User: The target is 2-amino-4-hydroxy-6-hydroxymethyldihydropteridine diphosphokinase from Gammaproteobacteria: MSPVSFKHLVHVGVGSNVEREHNIRCGVNALRERFKNVVMSTVYESAAVGFNGDPFYNLVVRFETELGIEALGVTLRQIEDVHHRDRTLSSFGPRTLDIDLLLYDDVVLQQGRLQLPRDEIEKNAFVLRPLAELSGDLVHPLRDKSLSIMWLQFDQTQQPLTTVEFEW

The starting binder is a nanobody, numbered sequentially along its chain: EVQLVESGGGVVQPGGSLRLSCAASGSSVSTNIMAWYRQAPGKQRELVALILTNGGTWSADSVKGRFTISRVNAKDTVYLQMNSLRPEDTALYYCYMMRNLPGNAKDYWGQGTLVTVSS

The predicted pose of the binder on its target:
Amino acid sequence: MSPVSFKHLVHVGVGSNVEREHNIRCGVNALRERFKNVVMSTVYESAAVGFNGDPFYNLVVRFETELGIEALGVTLRQIEDVHHRDRTLSSFGPRTLDIDLLLYDDVVLQQGRLQLPRDEIEKNAFVLRPLAELSGDLVHPLRDKSLSIMWLQFDQTQQPLTTVEFEW
Amino acid sequence: EVQLVESGGGVVQPGGSLRLSCAASGSSVSTNIMAWYRQAPGKQRELVALILTNGGTWSADSVKGRFTISRVNAKDTVYLQMNSLRPEDTALYYCYMMRNLPGNAKDYWGQGTLVTVSS
Repeated sequence: MSPVSFKHLVHVGVGSNVEREHNIRCGVNALRERFKNVVMSTVYESAAVGFNGDPFYNLVVRFETELGIEALGVTLRQIEDVHHRDRTLSSFGPRTLDIDLLLYDDVVLQQGRLQLPRDEIEKNAFVLRPLAELSGDLVHPLRDKSLSIMWLQFDQTQQPLTTVEFEW
Repeated sequence: EVQLVESGGGVVQPGGSLRLSCAASGSSVSTNIMAWYRQAPGKQRELVALILTNGGTWSADSVKGRFTISRVNAKDTVYLQMNSLRPEDTALYYCYMMRNLPGNAKDYWGQGTLVTVSS
């Protein structure tokens, strides 16, 4: 009797403010190589918050996996590290490819630095807007509201976003 | 090009009813989040009701139990049934579409239809 494997629906935030078009493309392509049914949101540009820095590109990527949360976290960190390592070795510039786990099914978890659902979903337009685009009907397990409702109620005037025409 | 055209506004006495319509063209109401907003003179625009792609609905507390959003996919039309109208419901009502096309999200607004509730 073969064990039954369950597919999990995963949303990650992907961001970069250093060679951002290249880094976003490489990071997302690595996700597409590792996971099934990968869907990318619109890419947004937003200002760096809390410091003088170059603007970010941000998007959300949705995919399916049979990996548990811990194995998924290792995989996502490996993608970040490979990209960071290559850039550090070839040039003297900070790498910035951030891949943050936002949602894993409807799991609620706080364990060390791992937080699900990620609190940035409620705080940052550059997370919530693209997340609602891909999965607006999903209900946030702690807020008991669909992501679309959360976005339409969000104070969008304080965190402006600009749509980026981005080819994959 | 997506276009949203509202109709059905007018003048009504308190306690009366109106039904607003929003005809969509260029994209389907069934595959997008549809919503009604309103803006009273001198006030900020506020979300009134929405219908999700799965058919689930939500309405603001100020109108809950009185206003109902619905859609008819074959007509590409969204409705707002407004019952037990009050003077504070007086506003310009806008249809809104949040287009859920991955990689190409866009927001569309109608021109608005005026609802006046007065004796």

Where does it sit?

Reply: It lies against the target's helical residues from Arg129 to Leu134 and Ser148 to Gln153, and loops carrying Val39 to Thr42, Asp137 and Ser146. All structures and outcomes here are computed, not measured. Each step is compared with the incumbent, the best design so far.

User: In the binder's CDR3, Ala105 packs on the target's Glu133 and hydrogen-bonds through its backbone to Thr42, while Lys106 grazes Arg129. Do Ala105 to Gln and Lys106 to Thr improve recognition?

Reply: No, predicted recognition worsens sharply. The variant cannot be placed with confidence, so its contacts are unknown. Glutamine may be too large for alanine's spot, though either mutation could be responsible.

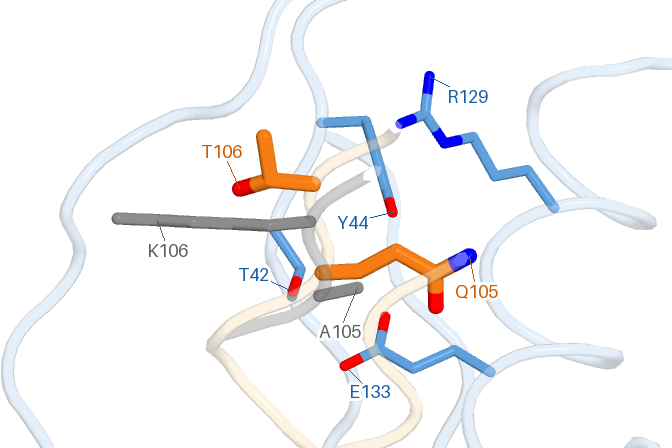
Ala105 to Gln and Lys106 to Thr near the target's Thr42, Arg129 and Glu133, with old side chains gray, new ones orange and target residues blue. Throughout, dashed lines are the polar contacts of just the one model drawn; the text goes by what most predictions agree on, which may be fewer bonds.

User: Trp58 in CDR2 rests on the target's Ile149 and Gln153. The backbone of CDR3's Gly103 bonds to Met40, Thr42 and Glu133. Are Trp58 to Val and Gly103 to Phe likely to be harmful?

Reply: Yes, likely very harmful. Val58 hardly reaches its partners, and Phe103 packs on the target's Met40 and Trp168 without glycine's hydrogen bonds. New hydrophobic contact apparently cannot offset these losses.

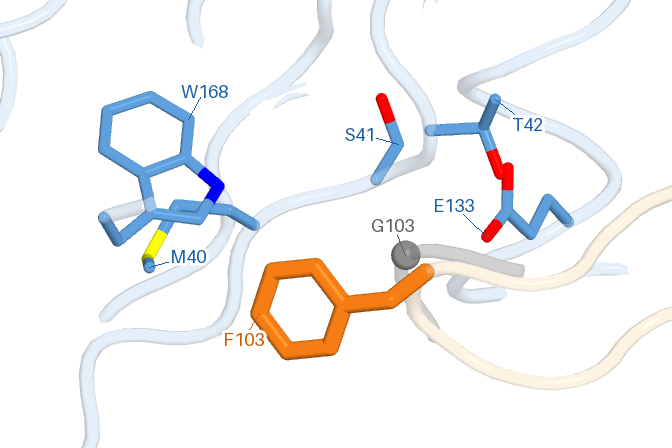
Gly103 to Phe beside the target's Met40, Thr42, Glu133 and Trp168.

User: In CDR3, Asn100 brushes the target's Ala132 and Glu133, and Leu101 brushes Glu133. Where does a variant with Asn100 to Gly and Leu101 to Gln stand?

Reply: Level with the incumbent in the predictions, and it is not kept. Both new residues only skim the target's Glu133, suggesting that the old side chains contribute little.

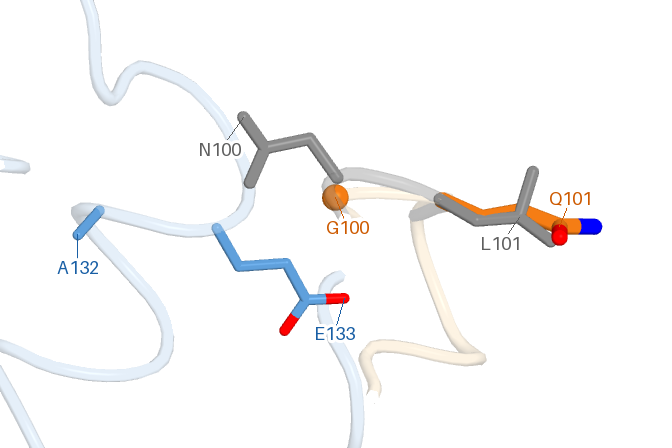
Asn100 to Gly and Leu101 to Gln near the target's Ala132 and Glu133.

User: Like Gly103, the binder's Asn104 bonds through its backbone to the target's Thr42. What would you anticipate from Gly103 to Asn with Asn104 to Ser?

Reply: A steep predicted decline. Asn103 keeps the bond to the target's Thr42 and reaches Phe166's backbone, but loses Met40 and Glu133. Ser104 scarcely meets Thr42, and the binder's Pro102 loses its packing. The loop may need glycine's compactness and backbone freedom to lie flat.

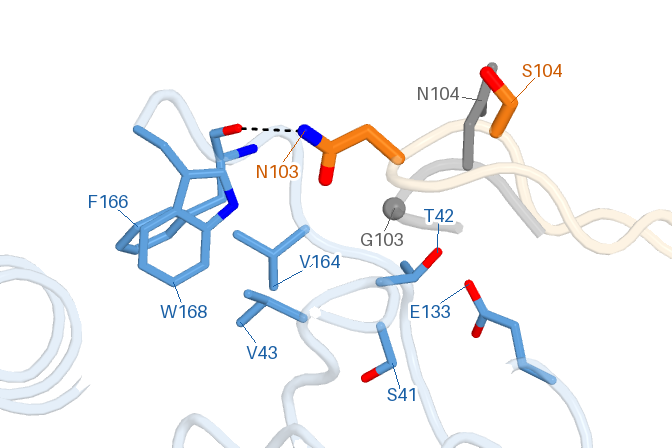
Gly103 to Asn and Asn104 to Ser near the target's Thr42, Glu133 and Phe166.

User: Leu52 in CDR2 packs on the target's Ser146, and Pro102 in CDR3 on Val39 and Leu134. Would Leu52 to Phe with Pro102 to Ala disrupt binding?

Reply: Yes, modelled binding is weaker. Phe52 packs on the target's Ile149 instead, Ala102 only grazes proline's hydrophobic partners, and CDR2 loses hydrogen bonds to Asp137. Either shift could explain the drop.

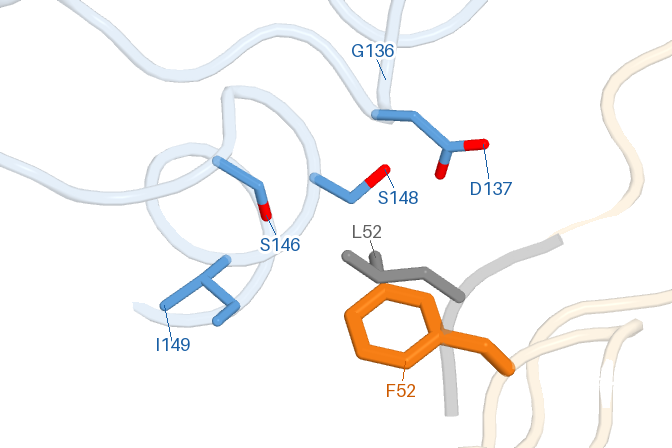
Leu52 to Phe among the target's Asp137, Ser146 and Ile149.

User: Do Leu52 to Tyr and Tyr96 to Asn improve recognition? Leu52 lies against the target's Ser146, and CDR3's Tyr96 against Leu152.

Reply: No, predicted recognition is about the same, and the incumbent stays. Tyr52 hydrogen-bonds to the target's Ser146. Asn96 nearly loses Leu152, but the binder's framework Tyr37 picks it up. These gains may balance the losses, which include bonds to the target's Asp137.

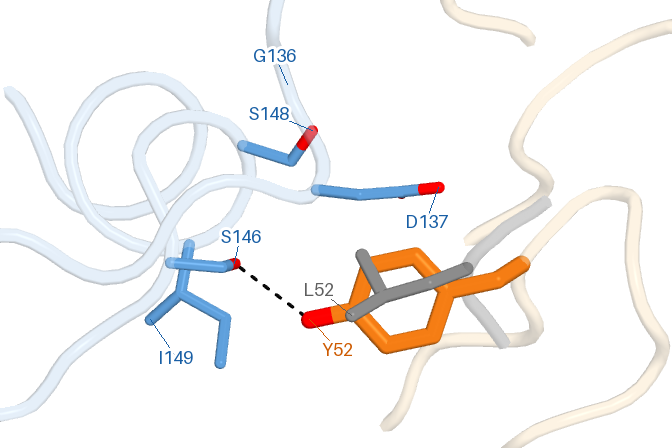
Leu52 to Tyr near the target's Asp137, Ser146 and Ile149.

User: Asn54 in CDR2 packs on the target's Asp137 and bonds to it through its backbone. Is Asn54 to His likely to be harmful alongside Tyr96 to Asn, at the Leu152 contact?

Reply: Yes, likely very harmful, and no reliable pose emerges. Asn96 is tolerated in the previous step, which casts suspicion on histidine, although Tyr52 may be compensating there.

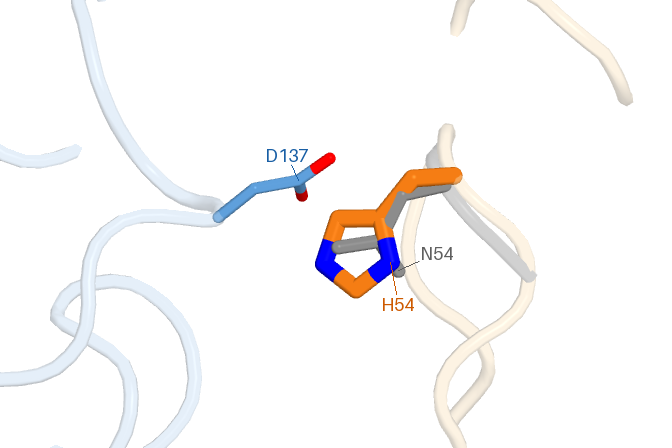
Asn54 to His, laid onto the earlier design's pose, beside the target's Asp137.

User: Ile33 in CDR1 packs on the target's Ser148, and Asn104's backbone holds Thr42. Where do Ile33 to His and Asn104 to His leave the binder?

Reply: Far behind the incumbent, by prediction. His33 hydrogen-bonds to the target's Ser148 and His104 retains Thr42, but CDR2 loses its Ser146 packing and a bond to Asp137. A ring at position 33 may displace that neighboring loop.

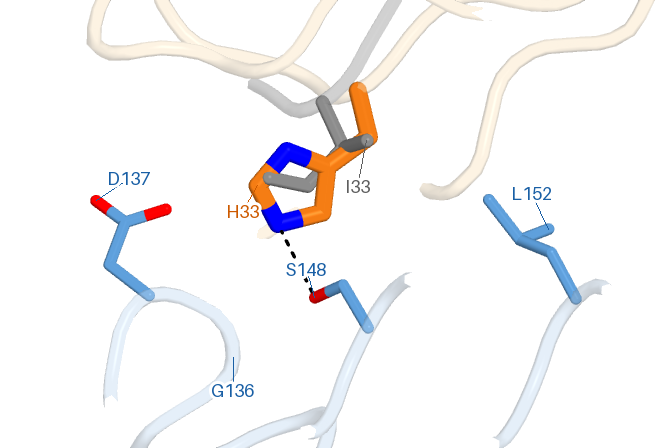
Ile33 to His near the target's Asp137, Ser148 and Leu152.

User: What would you anticipate from Asn54 to Lys, against the target's Asp137, with Asn100 to Gln, at the edge of Ala132 and Glu133?

Reply: A predicted improvement, making this the incumbent. Lys54 keeps asparagine's packing and backbone bond, and Gln100 additionally brushes the target's Gly136. A positive charge near Asp137 might help, but no salt bridge appears, and the contacts do not explain the gain.

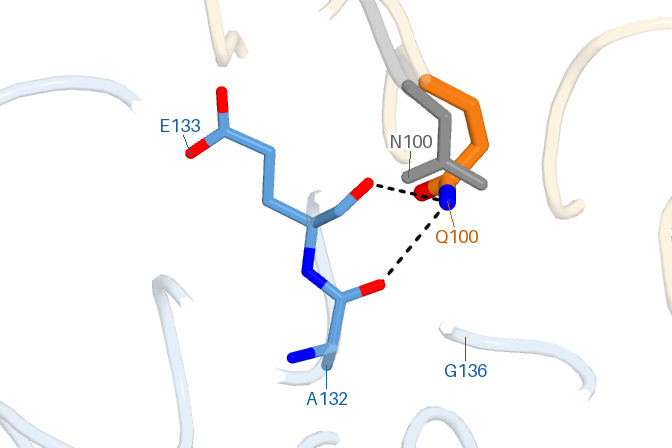
Asn100 to Gln near the target's Ala132, Glu133 and Gly136.

User: Would Ile33 to Tyr with Gln100 to Phe disrupt binding? Ile33 rests on the target's Ser148, and Gln100 lightly touches Ala132, Glu133 and Gly136.

Reply: Yes, predicted binding suffers badly. Tyr33 bonds to the backbone of the target's Gly136 and Asp137, and Phe100 packs on Glu133 and Leu134. However, the binder's Pro102 loses Leu134 and Met98 loses Ser148, so the rings may crowd out existing contacts.

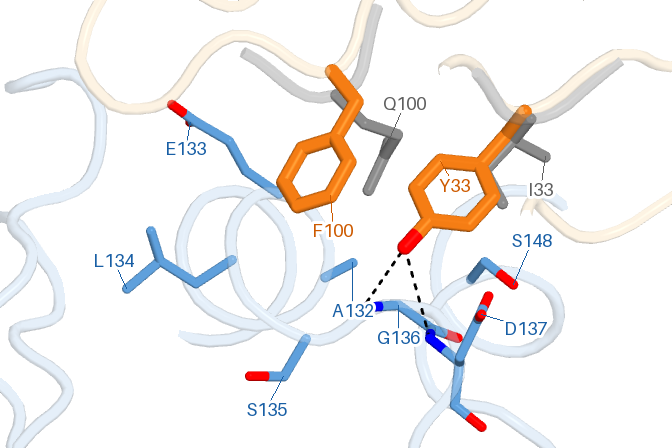
Ile33 to Tyr and Gln100 to Phe around the target's Glu133, Leu134, Gly136 and Asp137.

User: Leu52 now packs on the target's Asp137 and Ser146, and Pro102 on Val39 and Leu134. Do Leu52 to Glu and Pro102 to Tyr improve recognition?

Reply: No, computed recognition is much worse. Glu52 hydrogen-bonds to the target's Ser146 and Ser148, and Tyr102 keeps proline's partners. Plausible costs are placing a negative charge against Asp137 and losing proline's rigidity in CDR3.

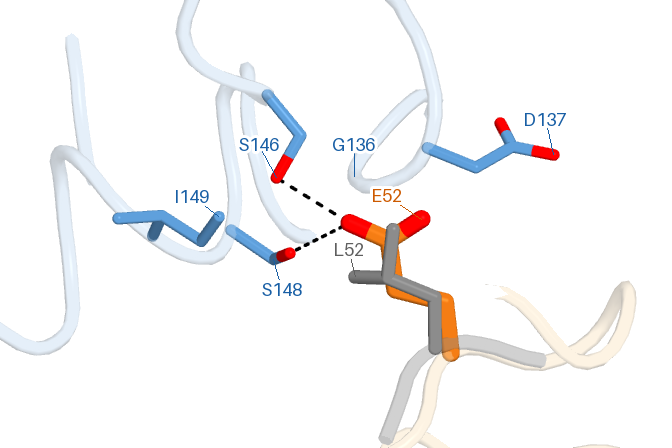
Leu52 to Glu beside the target's Asp137, Ser146 and Ser148.

User: Are Ile33 to Leu and Lys54 to Asn likely to be harmful? The old residues contact the target's Ser148 and Asp137, respectively.

Reply: No, likely very beneficial, and this becomes the incumbent, with Gln100 carried along. Leu33 packs on the target's Leu152 as well as Ser148, while Asn54 holds Asp137 as lysine does. The binder's Met98 trades Ser148 for Glu133 and Trp151, and Gln100 settles against Glu133. Leucine's different branching probably fits the helix better, though that mutation is never tested alone.

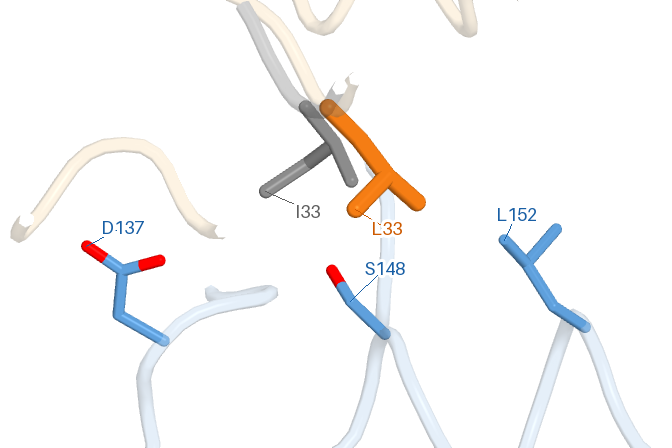
Ile33 to Leu near the target's Ser148 and Leu152.

User: Leu101 skims the target's Glu133, while Ala105 packs on it and bonds to Thr42. Where does a variant with Leu101 to Phe and Ala105 to Val stand?

Reply: Far behind in the predictions, with no trustworthy placement. Both variants that enlarge Ala105 fare this way, hinting at a tight space, although each carries another mutation.

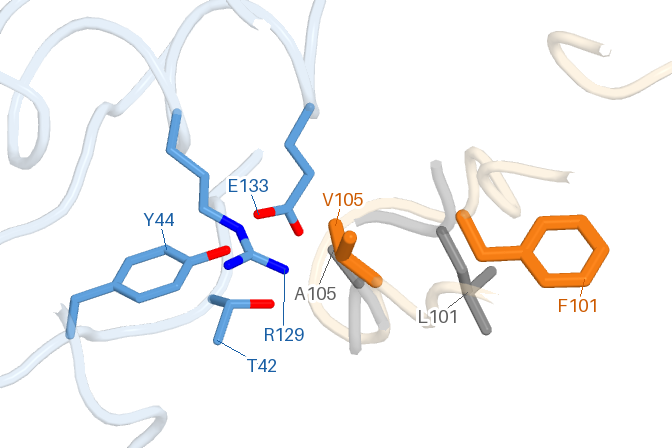
Ala105 to Val and Leu101 to Phe near the target's Thr42, Arg129 and Glu133.

User: Leu33 packs on the target's Ser148 and Leu152, and Trp58 on Ile149. What would you anticipate from Leu33 to Tyr with Trp58 to Val?

Reply: A large predicted decline. Val58 still meets the target's Ile149. Tyr33 gives up Leu152 and bonds to Asp137, while the binder's Thr53 and Asn54 lose their backbone bonds to it. Tyrosine seems to compete with CDR2 for that aspartate.

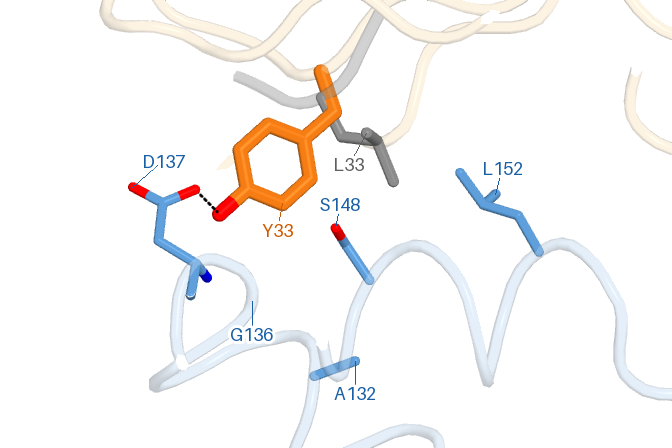
Leu33 to Tyr near the target's Gly136, Asp137, Ser148 and Leu152.

User: Would Leu33 to Tyr, at the same Ser148 and Leu152 contact, disrupt binding alongside Ala35 to Met? Ala35, also in CDR1, just reaches the target's Leu152.

Reply: Yes, severely, according to the prediction. No dependable pose is available to show why, but enlarging both residues may overfill the space against the helix.

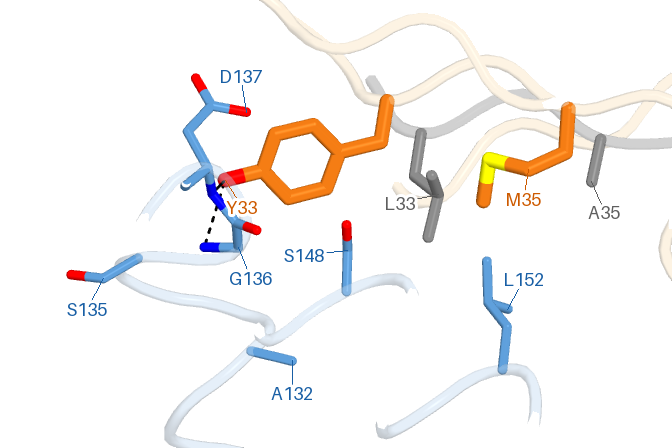
Leu33 to Tyr and Ala35 to Met near the target's Asp137, Ser148 and Leu152.

User: Thr53 in CDR2 bonds to the target's Asp137 through backbone and side chain. Met98 in CDR3 packs on Arg129, Glu133 and Trp151. Do Thr53 to Ser and Met98 to Tyr improve recognition?

Reply: No, predicted recognition is essentially unchanged, so neither is kept. Ser53 almost loses the target's Asp137. Tyr98 retains methionine's partners, adds Ala132 and bonds to Arg129's backbone. The gain and loss may cancel.

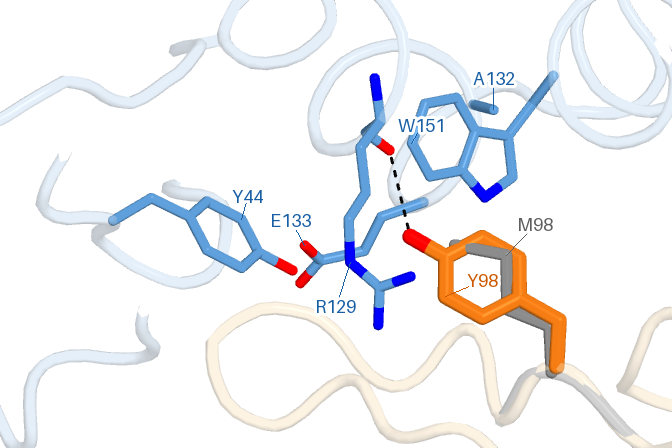
Met98 to Tyr among the target's Arg129, Ala132, Glu133 and Trp151.

User: Which design is best overall?

Reply: The one that differs from the start by Ile33 to Leu and Asn100 to Gln. It is predicted to bind far better, with a confidently modelled interface: EVQLVESGGGVVQPGGSLRLSCAASGSSVSTNLMAWYRQAPGKQRELVALILTNGGTWSADSVKGRFTISRVNAKDTVYLQMNSLRPEDTALYYCYMMRQLPGNAKDYWGQGTLVTVSS

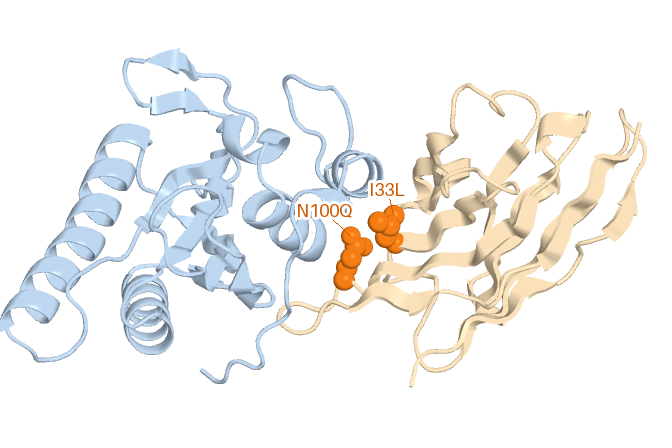
The final complex, with the target pale blue, the binder pale orange and the side chains that differ from the start as orange spheres.

User: What does this target want from a binder?

Reply: The predictions favor hydrophobic cover for the target's Ile149 and Leu152, supplied by the binder's Leu33, Leu47, Leu50, Trp58 and Tyr96. The binder's Thr53 and Asn54 hold the target's Asp137, and lysine also serves at 54.

In CDR3, they favor a compact Pro102, Gly103, Asn104, Ala105 stretch, with proline on the target's Val39 and Leu134 and backbone bonds to Met40, Thr42 and Glu133. The binder's Asp107 forms a salt bridge with the target's Arg129, and Met98 covers Trp151, where tyrosine also seems to fit. Polar Gln100 ends up bonded to the target's Ser148 and Ala132's backbone.

They disfavor rings at binder position 33, replacing Gly103 or Pro102, enlarging Ala105, shrinking Trp58 and placing an acid at 52. Because the mutations come in pairs, each preference is an inference. Extra hydrogen bonds or bulk often accompany weaker predicted binding, so preserving the existing fit appears to matter more.